The target is the [NiFe]-hydrogenase assembly chaperone HybE, from Rhodocyclales.

Target sequence: MGTPATVFADDPSAPVQAAFARIGRERMREVPLCHAGLSVETVGFTHWDGLWVGVLITPWAMNLMVLPGGSAAFAPVRVGHTVEWAFPSGAYAFMGHQEDGLGEYHYCPLFSPMEAFEDQAAARAVAEEVMQSLFAAPVAPATAPGGMDRRAFFRRALGRGAPA

Starting minibinder sequence: SERDKIRDILRKMLRYARDQDLPEQEERLSKLLDVIKDDDFDRDEAEEIIDELYEIVAAVDDEDKDFPKFHFKDTLLNIRDRLR

This is the structural model for those sequences.
């Protein structure tokens, strides 16, 4: 058996931040695309339908994150494949990744690189808007198949006040 | 301009490829920068180079945790969308 799924009974923000701060120190120091004014921050982790969903800000990317919170449907996703998770605003495609010290998580890239953000407060404001949009009632009924592409998600999440 | 912002991102990726001795990535990044240097660039050629870069990055061994594979893959897809 590979790394067992770590199921989080409580808000996973601390272990997520620890894992990605370590990645920043150990693997991303020499990557010139990292935004010098940003640091690792988790935003708005919320328990939803047996999952934990939140936004992760890093110097190199902003991702929507899904971690297991008890749902029997949460399972590893193979490289090159996606899983669909449904929220009040719609269903979105996520990729999977296994990280030592954290276990399996799913993610939907929102920004890469982080050049659009002036500072941490600007990134946090967008991450908060993403979480608000994720749980807002849909503007139009979802006739799209499961798994909106990342461009569609960005347009929905950011169209309400995202930075220019 | 949007193209100027994309070129700045690509120059940073090129610098990284040079620093890490990644000649296949360096070659394609240099070519891509040359292709998109003018406003009236060949969009099909640019997209083809980006797709080649994506496949090169995707082929990096997953056990090489020092290489920022996922970050570079996502950045390349972002650039492709912005150049269309």
């Amino acid at each position: 058996m590979g790394t067992p799924a770590t199921v989080f009974a409580d808000d996973p923000s601390a272990p997520v931040q620890a894992a990605f701060a370590r990645i920043g120190r150990e693997r991303m120091r020499e990557v010139p695309l990292c935004h010098a004014g940003l640091s690792v921050e988790t935003v708005g982790f919320t328990h939803w339908d047996g999952l934990w969903v939140g936004v992760l800000i890093t110097p190199w990317a902003m991702n929507l994150m899904v971690l297991p919170g008890g749902s029997a449907a949460f399972a590893p996703v193979r490289v090159g494949h996606t899983v669909e998770w449904a929220f009040p605003s719609g269903a979105y495609a996520f990729m999977g990744h296994q990280e030592d010290g954290l276990g399996e998580y799913h993610y939907c890239p929102l920004f890469s690189p982080m050049e659009a953000f002036e500072d941490q407060a600007a990134a946090r404001a967008v991450a908060e808007e993403v979480m608000q949009s994720l749980f807002a009632a849909p503007v139009a009924p979802a006739t799209a198949p499961g798994g909106m592409d990342r461009r569609a998600f960005f347009r929905r999440a950011l169209g309400r006040g995202a930075p220019a | 301009s949007e193209r100027d912002k994309i070129r700045d991102i690509l120059r940073k990726m090129l610098r990284y490829a040079r620093d890490q001795d990644l000649p296949e990535q360096e070659e394609r990044l240099s070519k891509l920068l040359d292709v998109i240097k003018d406003d009236d660039f060949d969009r099909d050629e640019a997209e083809e180079i980006i797709d080649e870069l994506y496949e090169i990055v995707a082929a990096v061994d997953d056990e090489d945790k020092d290489f920022p594979k996922f970050h570079f893959k996502d950045t390349l897809l972002n650039i492709r969308d912005r150049l269309r």

All structures and binding effects here are predicted by computation, and none has been measured.

## Variant 1

We begin with F70R + H71F, and computed binding goes down sharply. In the starting binder's fourth helix, Phe70 rests against target His97, while His71 sits among target Met28, Leu33, Trp60 and Pro113 and hydrogen-bonds to Ser112. The variant has no reliable bound position, so we cannot read its new contacts. A charge at position 70 may be costly, but either substitution could be responsible. The starting design remains our parent sequence.

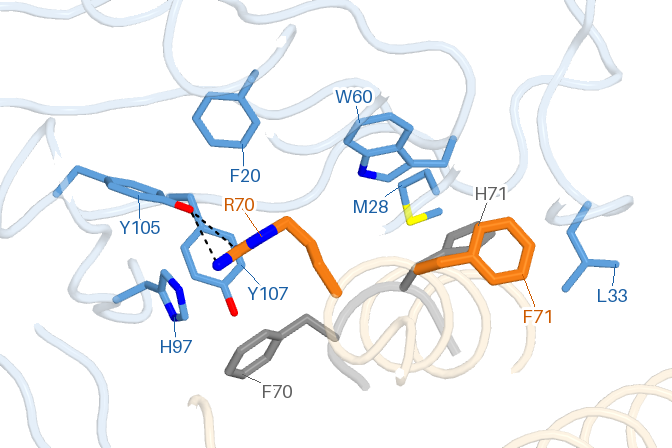
F70R + H71F near target Met28, Trp60 and His97, with old side chains in gray, new ones in orange and target residues in blue. The close-ups each come from a single predicted structure, whose polar contacts are dashed; the text counts only contacts that most of the models share.

## Variant 2

Y16K + P68Y is predicted to weaken binding greatly. Binder Tyr16, in the first helix, lies against target Val31 and Pro32, and the binder's loop residue Pro68 meets target Met28 and Val31. The variant cannot be placed with confidence. Losing an aromatic face or crowding the loop might explain the drop, and we keep the parent sequence.

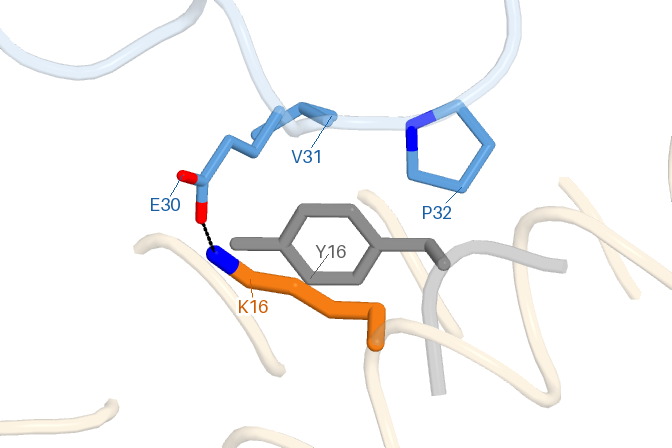
Y16K beside target Glu30, Val31 and Pro32.

## Variant 3

With K12L + D66E, computed binding goes far down. Lys12, in the binder's first helix, leans on target Pro32 and Leu33, whereas Asp66, in the binder's loop, has no lasting contact. Leucine might seem suited to those nonpolar neighbours, but no dependable complex emerges, and the contacts leave the loss unexplained. Neither substitution is kept.

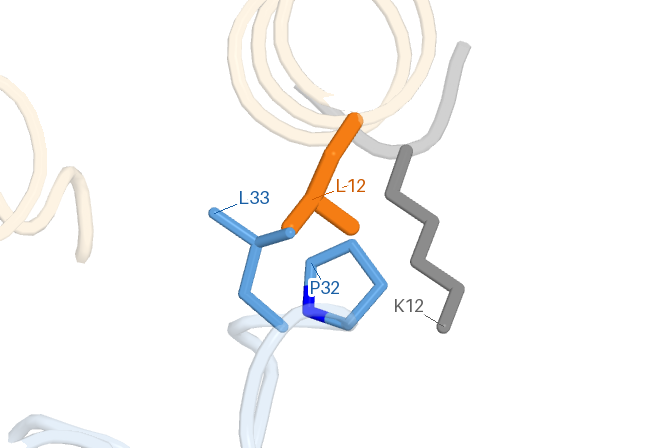
K12L near target Pro32 and Leu33, with the variant superimposed on the parent sequence's pose.

## Variant 4

K5N + H71W is predicted to weaken binding. In the parent sequence, first-helix Lys5 only grazes target Glu115, while His71 is surrounded by target Met28, Leu33, Trp60 and Pro113. Tryptophan may be too large for that space, although the variant's placement is too uncertain to confirm it. The parent sequence stands.

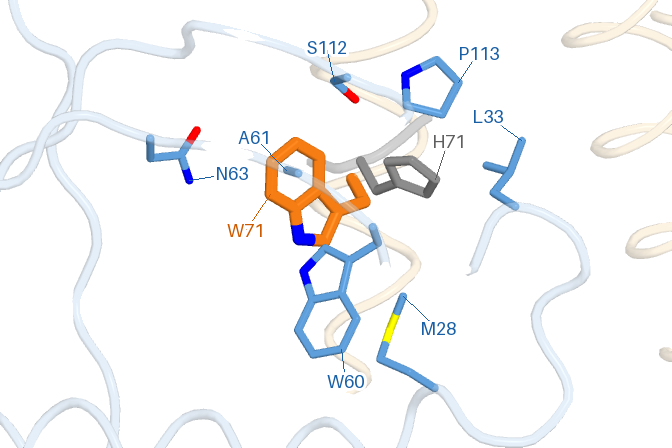
H71W among target Met28, Leu33, Trp60, Ser112 and Pro113.

## Variant 5

Now take Y16W + H71F: computed binding goes up by a large margin. Binder Trp16 keeps the tyrosine's contacts with target Val31 and Pro32 and extends to Glu30. Binder Phe71 gives up the histidine's hydrogen bond to target Ser112, but retains Met28, Leu33, Trp60 and Pro113 and adds Val31. Elsewhere, binder Asp81 gains a salt bridge to target Arg151, and binder Met13 leaves target Leu33.

A nonpolar ring plausibly suits the greasy pocket around position 71 better than histidine, though we cannot divide the credit between the substitutions. Since H71F also appears in variant 1, suspicion there shifts toward F70R. This variant becomes the parent sequence.

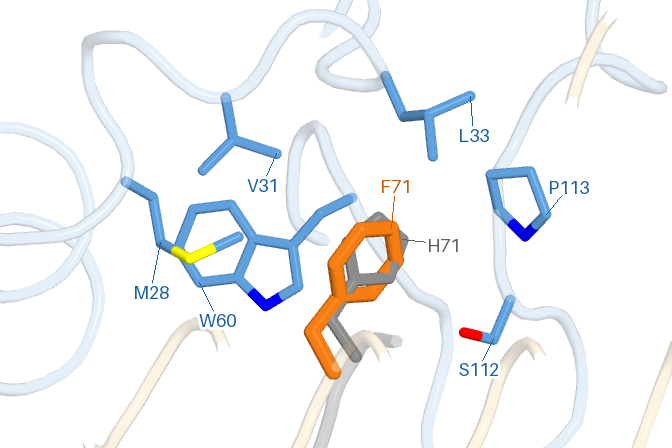
H71F with target Met28, Val31, Leu33, Trp60, Ser112 and Pro113.

## Variant 6

Two loop substitutions, D64W + P68M, bring computed binding down. Binder Asp64 brushes target Arg27, while the tryptophan replacing it finds no stable partner. Binder Met68 touches target Met28 and Val31 as proline does, but binder Phe71 loses its contact with that valine. Proline's rigidity may help position the next helix, or the lost negative charge may matter near Arg27. We set both aside.

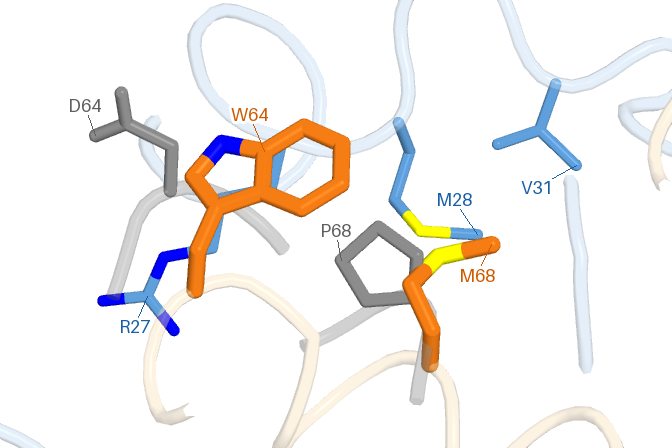
D64W + P68M near target Arg27, Met28 and Val31.

## Variant 7

F67Y + F70M is predicted to strengthen binding. In the binder's loop, Phe67 contacts target Ile23, Arg27, Met28, Trp60 and His97. Tyr67 lets go of Trp60 and His97, keeps the others, and gains a backbone hydrogen bond with Arg27. Binder Met70 preserves the phenylalanine's contact with target His97 and also reaches Tyr107, perhaps because a flexible chain fits more easily against those rings.

The salt bridge from binder Asp81 to target Arg151 disappears, so it seems dispensable. Either substitution could supply the gain, and both join Y16W + H71F in the new parent sequence.

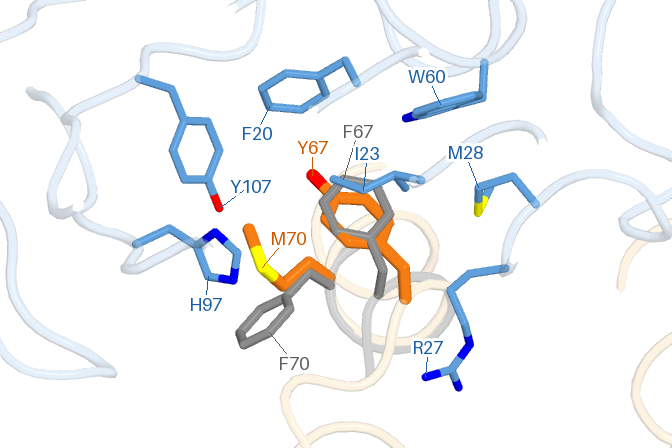
F67Y + F70M with target Ile23, Arg27, Met28, His97 and Tyr107.

## Variant 8

For W16Y + Q20K, computed binding goes down steeply. Binder Trp16 covers target Glu30, Val31 and Pro32, but Tyr16 holds no persistent contact here. Position 20, further along the same helix, has none as either glutamine or lysine. The whole binder shifts, with its Ile9 leaving target Leu33 and Pro113 and its Tyr67 no longer lying against target Arg27. The smaller ring or the added positive charge could cause that movement. We stay with the parent sequence.

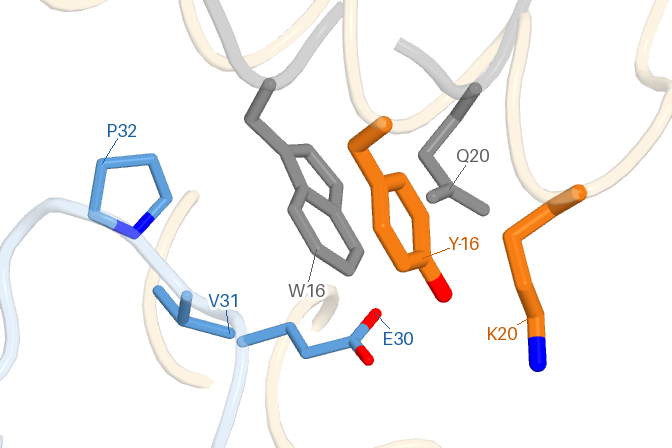
W16Y + Q20K shown with target Glu30, Val31 and Pro32.

## Variant 9

The pair K5R + D74M is predicted to weaken binding. Binder Lys5 has no regular partner in this parent sequence, and arginine only skims target Glu115. In the binder's fourth helix, Met74 rests on target Pro109 as aspartate does. Binder Tyr67 even gains contact with target Phe20 and a hydrogen bond to Trp60. These contacts do not account for the decline, and the pair is dropped.

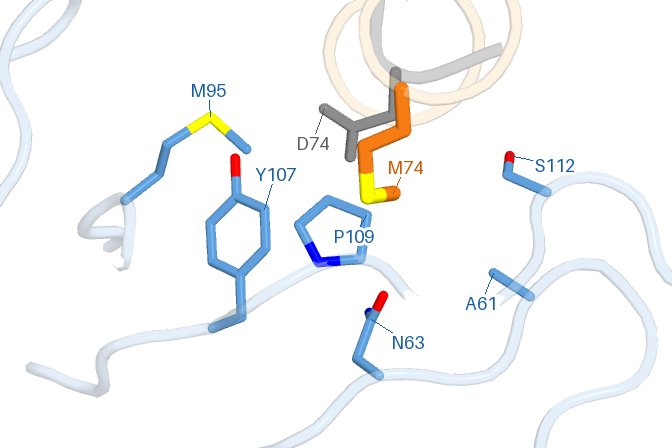
D74M near target Met95, Tyr107, Pro109 and Ser112.

## Variant 10

With D66E + M70E, computed binding goes down a long way. Binder position 66 stays unengaged. Binder Glu70 still touches target His97, but replaces methionine's packing against Tyr107 with a hydrogen bond. Meanwhile, binder Trp16 loses target Glu30, and binder Tyr67 loses its packing against target Ile23 and Arg27.

The hydrogen bond probably cannot repay the cost of partly burying a charge, a reading that also fits Arg70 in variant 1. The parent sequence is retained.

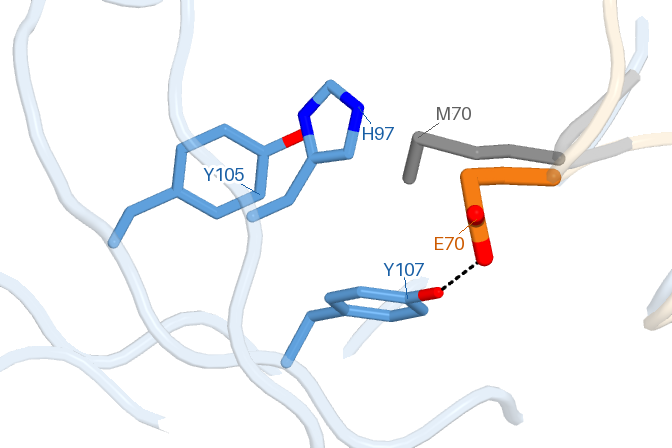
M70E beside target His97, Tyr105 and Tyr107.

## Variant 11

R15E + W16Y leaves computed binding about the same. In the binder's first helix, Glu15 lies against target Pro32 as arginine does, and Tyr16 keeps the tryptophan's contacts with target Glu30, Val31 and Pro32. Binder Asp81 also comes to touch target Arg151.

So tyrosine can serve at position 16, at least beside Glu15. That points toward Q20K in variant 8, although R15E could be compensating here. With no clear gain, the parent sequence stays.

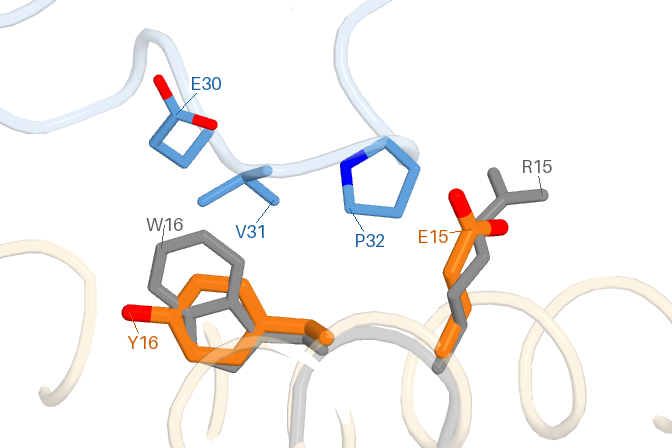
R15E + W16Y alongside target Glu30, Val31 and Pro32.

## Variant 12

After D66E + D74N, computed binding is essentially unchanged. Unlike the unengaged aspartate, binder Glu66 here forms a salt bridge to target Arg27 and a hydrogen bond to His97. Binder Asn74 maintains the contact with target Pro109. Binder Glu63 adds a backbone hydrogen bond with target Arg27, and binder Tyr67 touches target His97 and hydrogen-bonds to Glu99.

Why no benefit? Polar groups give up water to pair with each other, which may cancel the gain, or the substitutions may offset each other. Neither is carried forward.

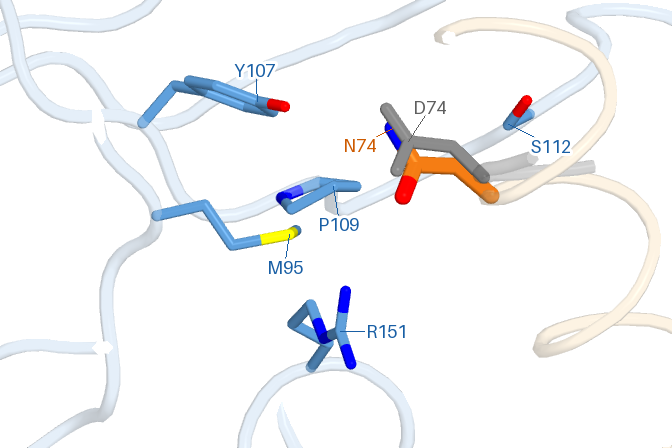
D74N near target Met95, Tyr107, Pro109 and Ser112.

## Variant 13

F71Y + D74L is predicted to weaken binding severely. Binder Tyr71 has the same target neighbours as phenylalanine: Met28, Val31, Leu33, Trp60 and Pro113. Binder Leu74 keeps target Pro109 and adds Met95, so lost contacts are no explanation. Burying a hydroxyl in the nonpolar pocket may be expensive, and position 74 may prefer a small polar residue. We keep the parent sequence.

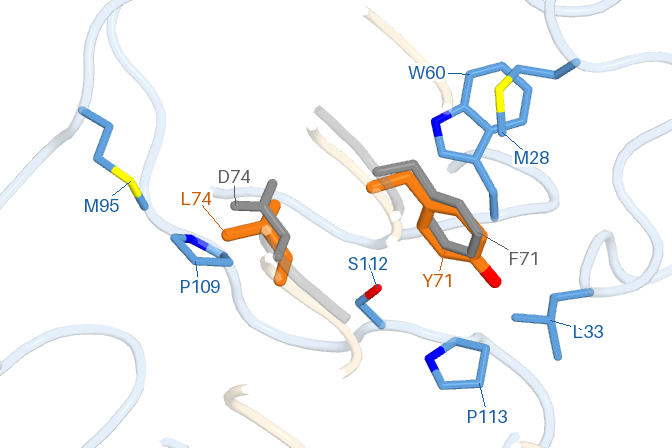
F71Y + D74L among target Met28, Leu33, Trp60, Met95, Pro109 and Pro113.

## Variant 14

K12R + Y67L sends computed binding sharply down. Binder Arg12 keeps the lysine's contact with target Leu33 but loses Pro32. Binder Leu67 still meets target Ile23 and Arg27, yet lacks the tyrosine's contact with Met28 and its backbone hydrogen bond with Arg27. Leucine may be too small to replace a ring here, though both positions lose something. The variant is discarded.

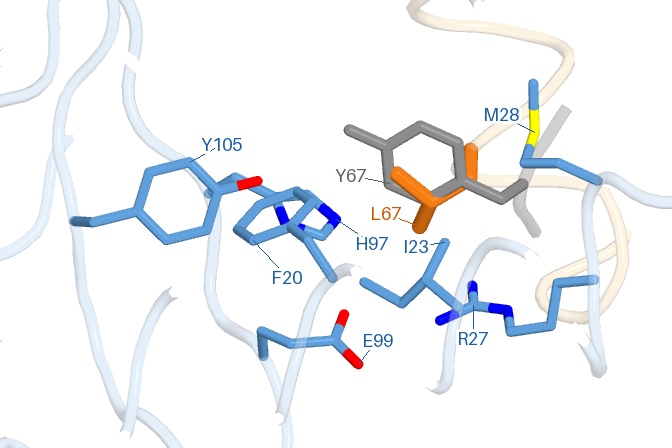
Y67L near target Phe20, Ile23, Arg27 and Met28.

## Variant 15

Y67N + D74L is predicted to weaken binding greatly. Where binder Tyr67 spreads over target Ile23, Arg27 and Met28, asparagine merely brushes Arg27. Binder Leu74 retains target Pro109 and picks up Tyr107. The stripped-down contact suggests again that position 67 needs a ring, but D74L has now appeared in two large losses and may contribute. The parent sequence holds.

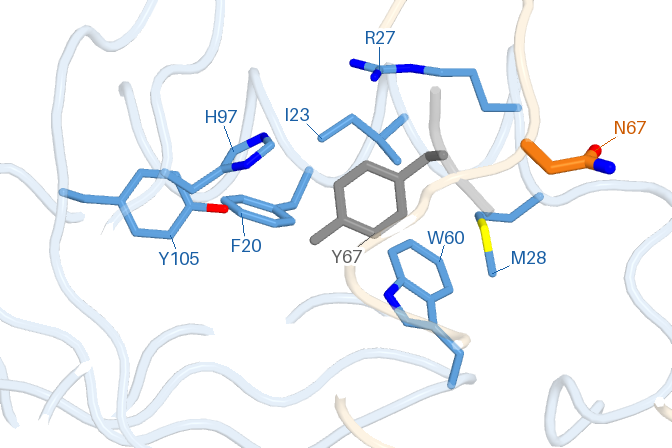
Y67N with target Ile23, Arg27, Met28 and Trp60.

## Variant 16

With K5W + K12Q, computed binding goes far down. Binder Trp5, replacing an unengaged lysine, makes only glancing contact with target Glu115 and Ala116. Binder Gln12 keeps the lysine's contacts with target Pro32 and Leu33. Although binder Tyr67 gains target Phe20, binder Trp16 loses target Glu30, and the salt bridge from binder Arg82 to target Glu115 breaks. The bulky tryptophan may disturb that bridge, or removing two positive charges may hurt. Neither substitution is adopted.

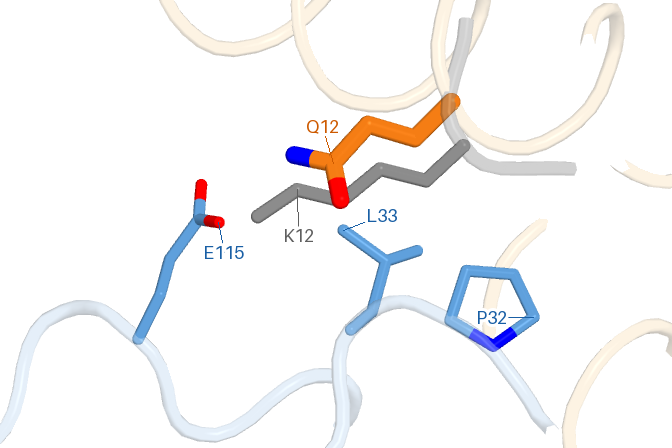
K12Q shown with target Pro32, Leu33 and Glu115.

## What the predictions favor

The best design overall is variant 7, carrying Y16W + F67Y + F70M + H71F. Its computed binding is far above that of the start, and its interface is modelled with confidence.

Final sequence: SERDKIRDILRKMLRWARDQDLPEQEERLSKLLDVIKDDDFDRDEAEEIIDELYEIVAAVDDEDKDYPKMFFKDTLLNIRDRLR

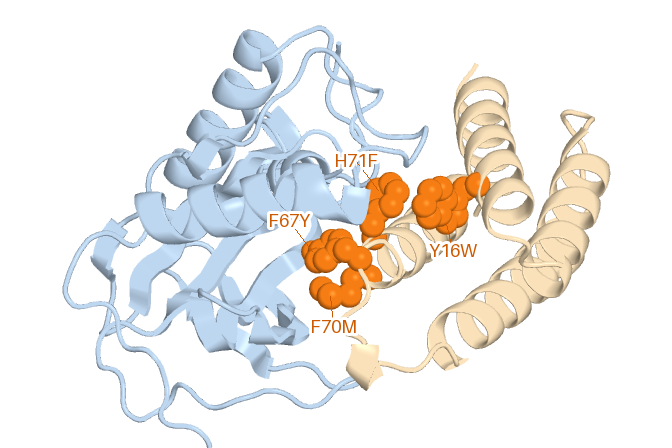
The whole final complex, with the target in pale blue, the binder in pale orange and side chains that differ from the start as orange spheres.

So what does HybE want? Every substitution here comes paired with another, so preferences at single positions are inferences. The predictions favor a largely nonpolar centre, with binder Phe71 in the pocket formed by target Met28, Val31, Leu33, Trp60 and Pro113. Beside it, they favor an aromatic ring at binder position 67, tyrosine in the best design, against target Ile23, Arg27 and Met28. Binder position 70 suits a nonpolar side chain such as methionine against target His97 and Tyr107, and binder position 16 suits tryptophan, or in some settings tyrosine, over target Glu30 to Pro32.

Around this centre, the favored binder keeps Ile9, Lys12 and Pro68 against the target's nonpolar surface, and a small polar residue, aspartate or asparagine, at position 74. Its Thr75 hydrogen-bonds to target Ser112, while its Lys65 and Arg82 form salt bridges with target Asp100 and Glu115, respectively.

The predictions disfavor variants with a charge at binder position 70, tryptophan or tyrosine at 71, a smaller nonaromatic residue at 67, a greasy residue at 74, or replacements for Lys5, Lys12 or Pro68. Extra contacts alone do not ensure better computed binding, which appears to depend more on matching each side chain's size and polarity to its patch of the target.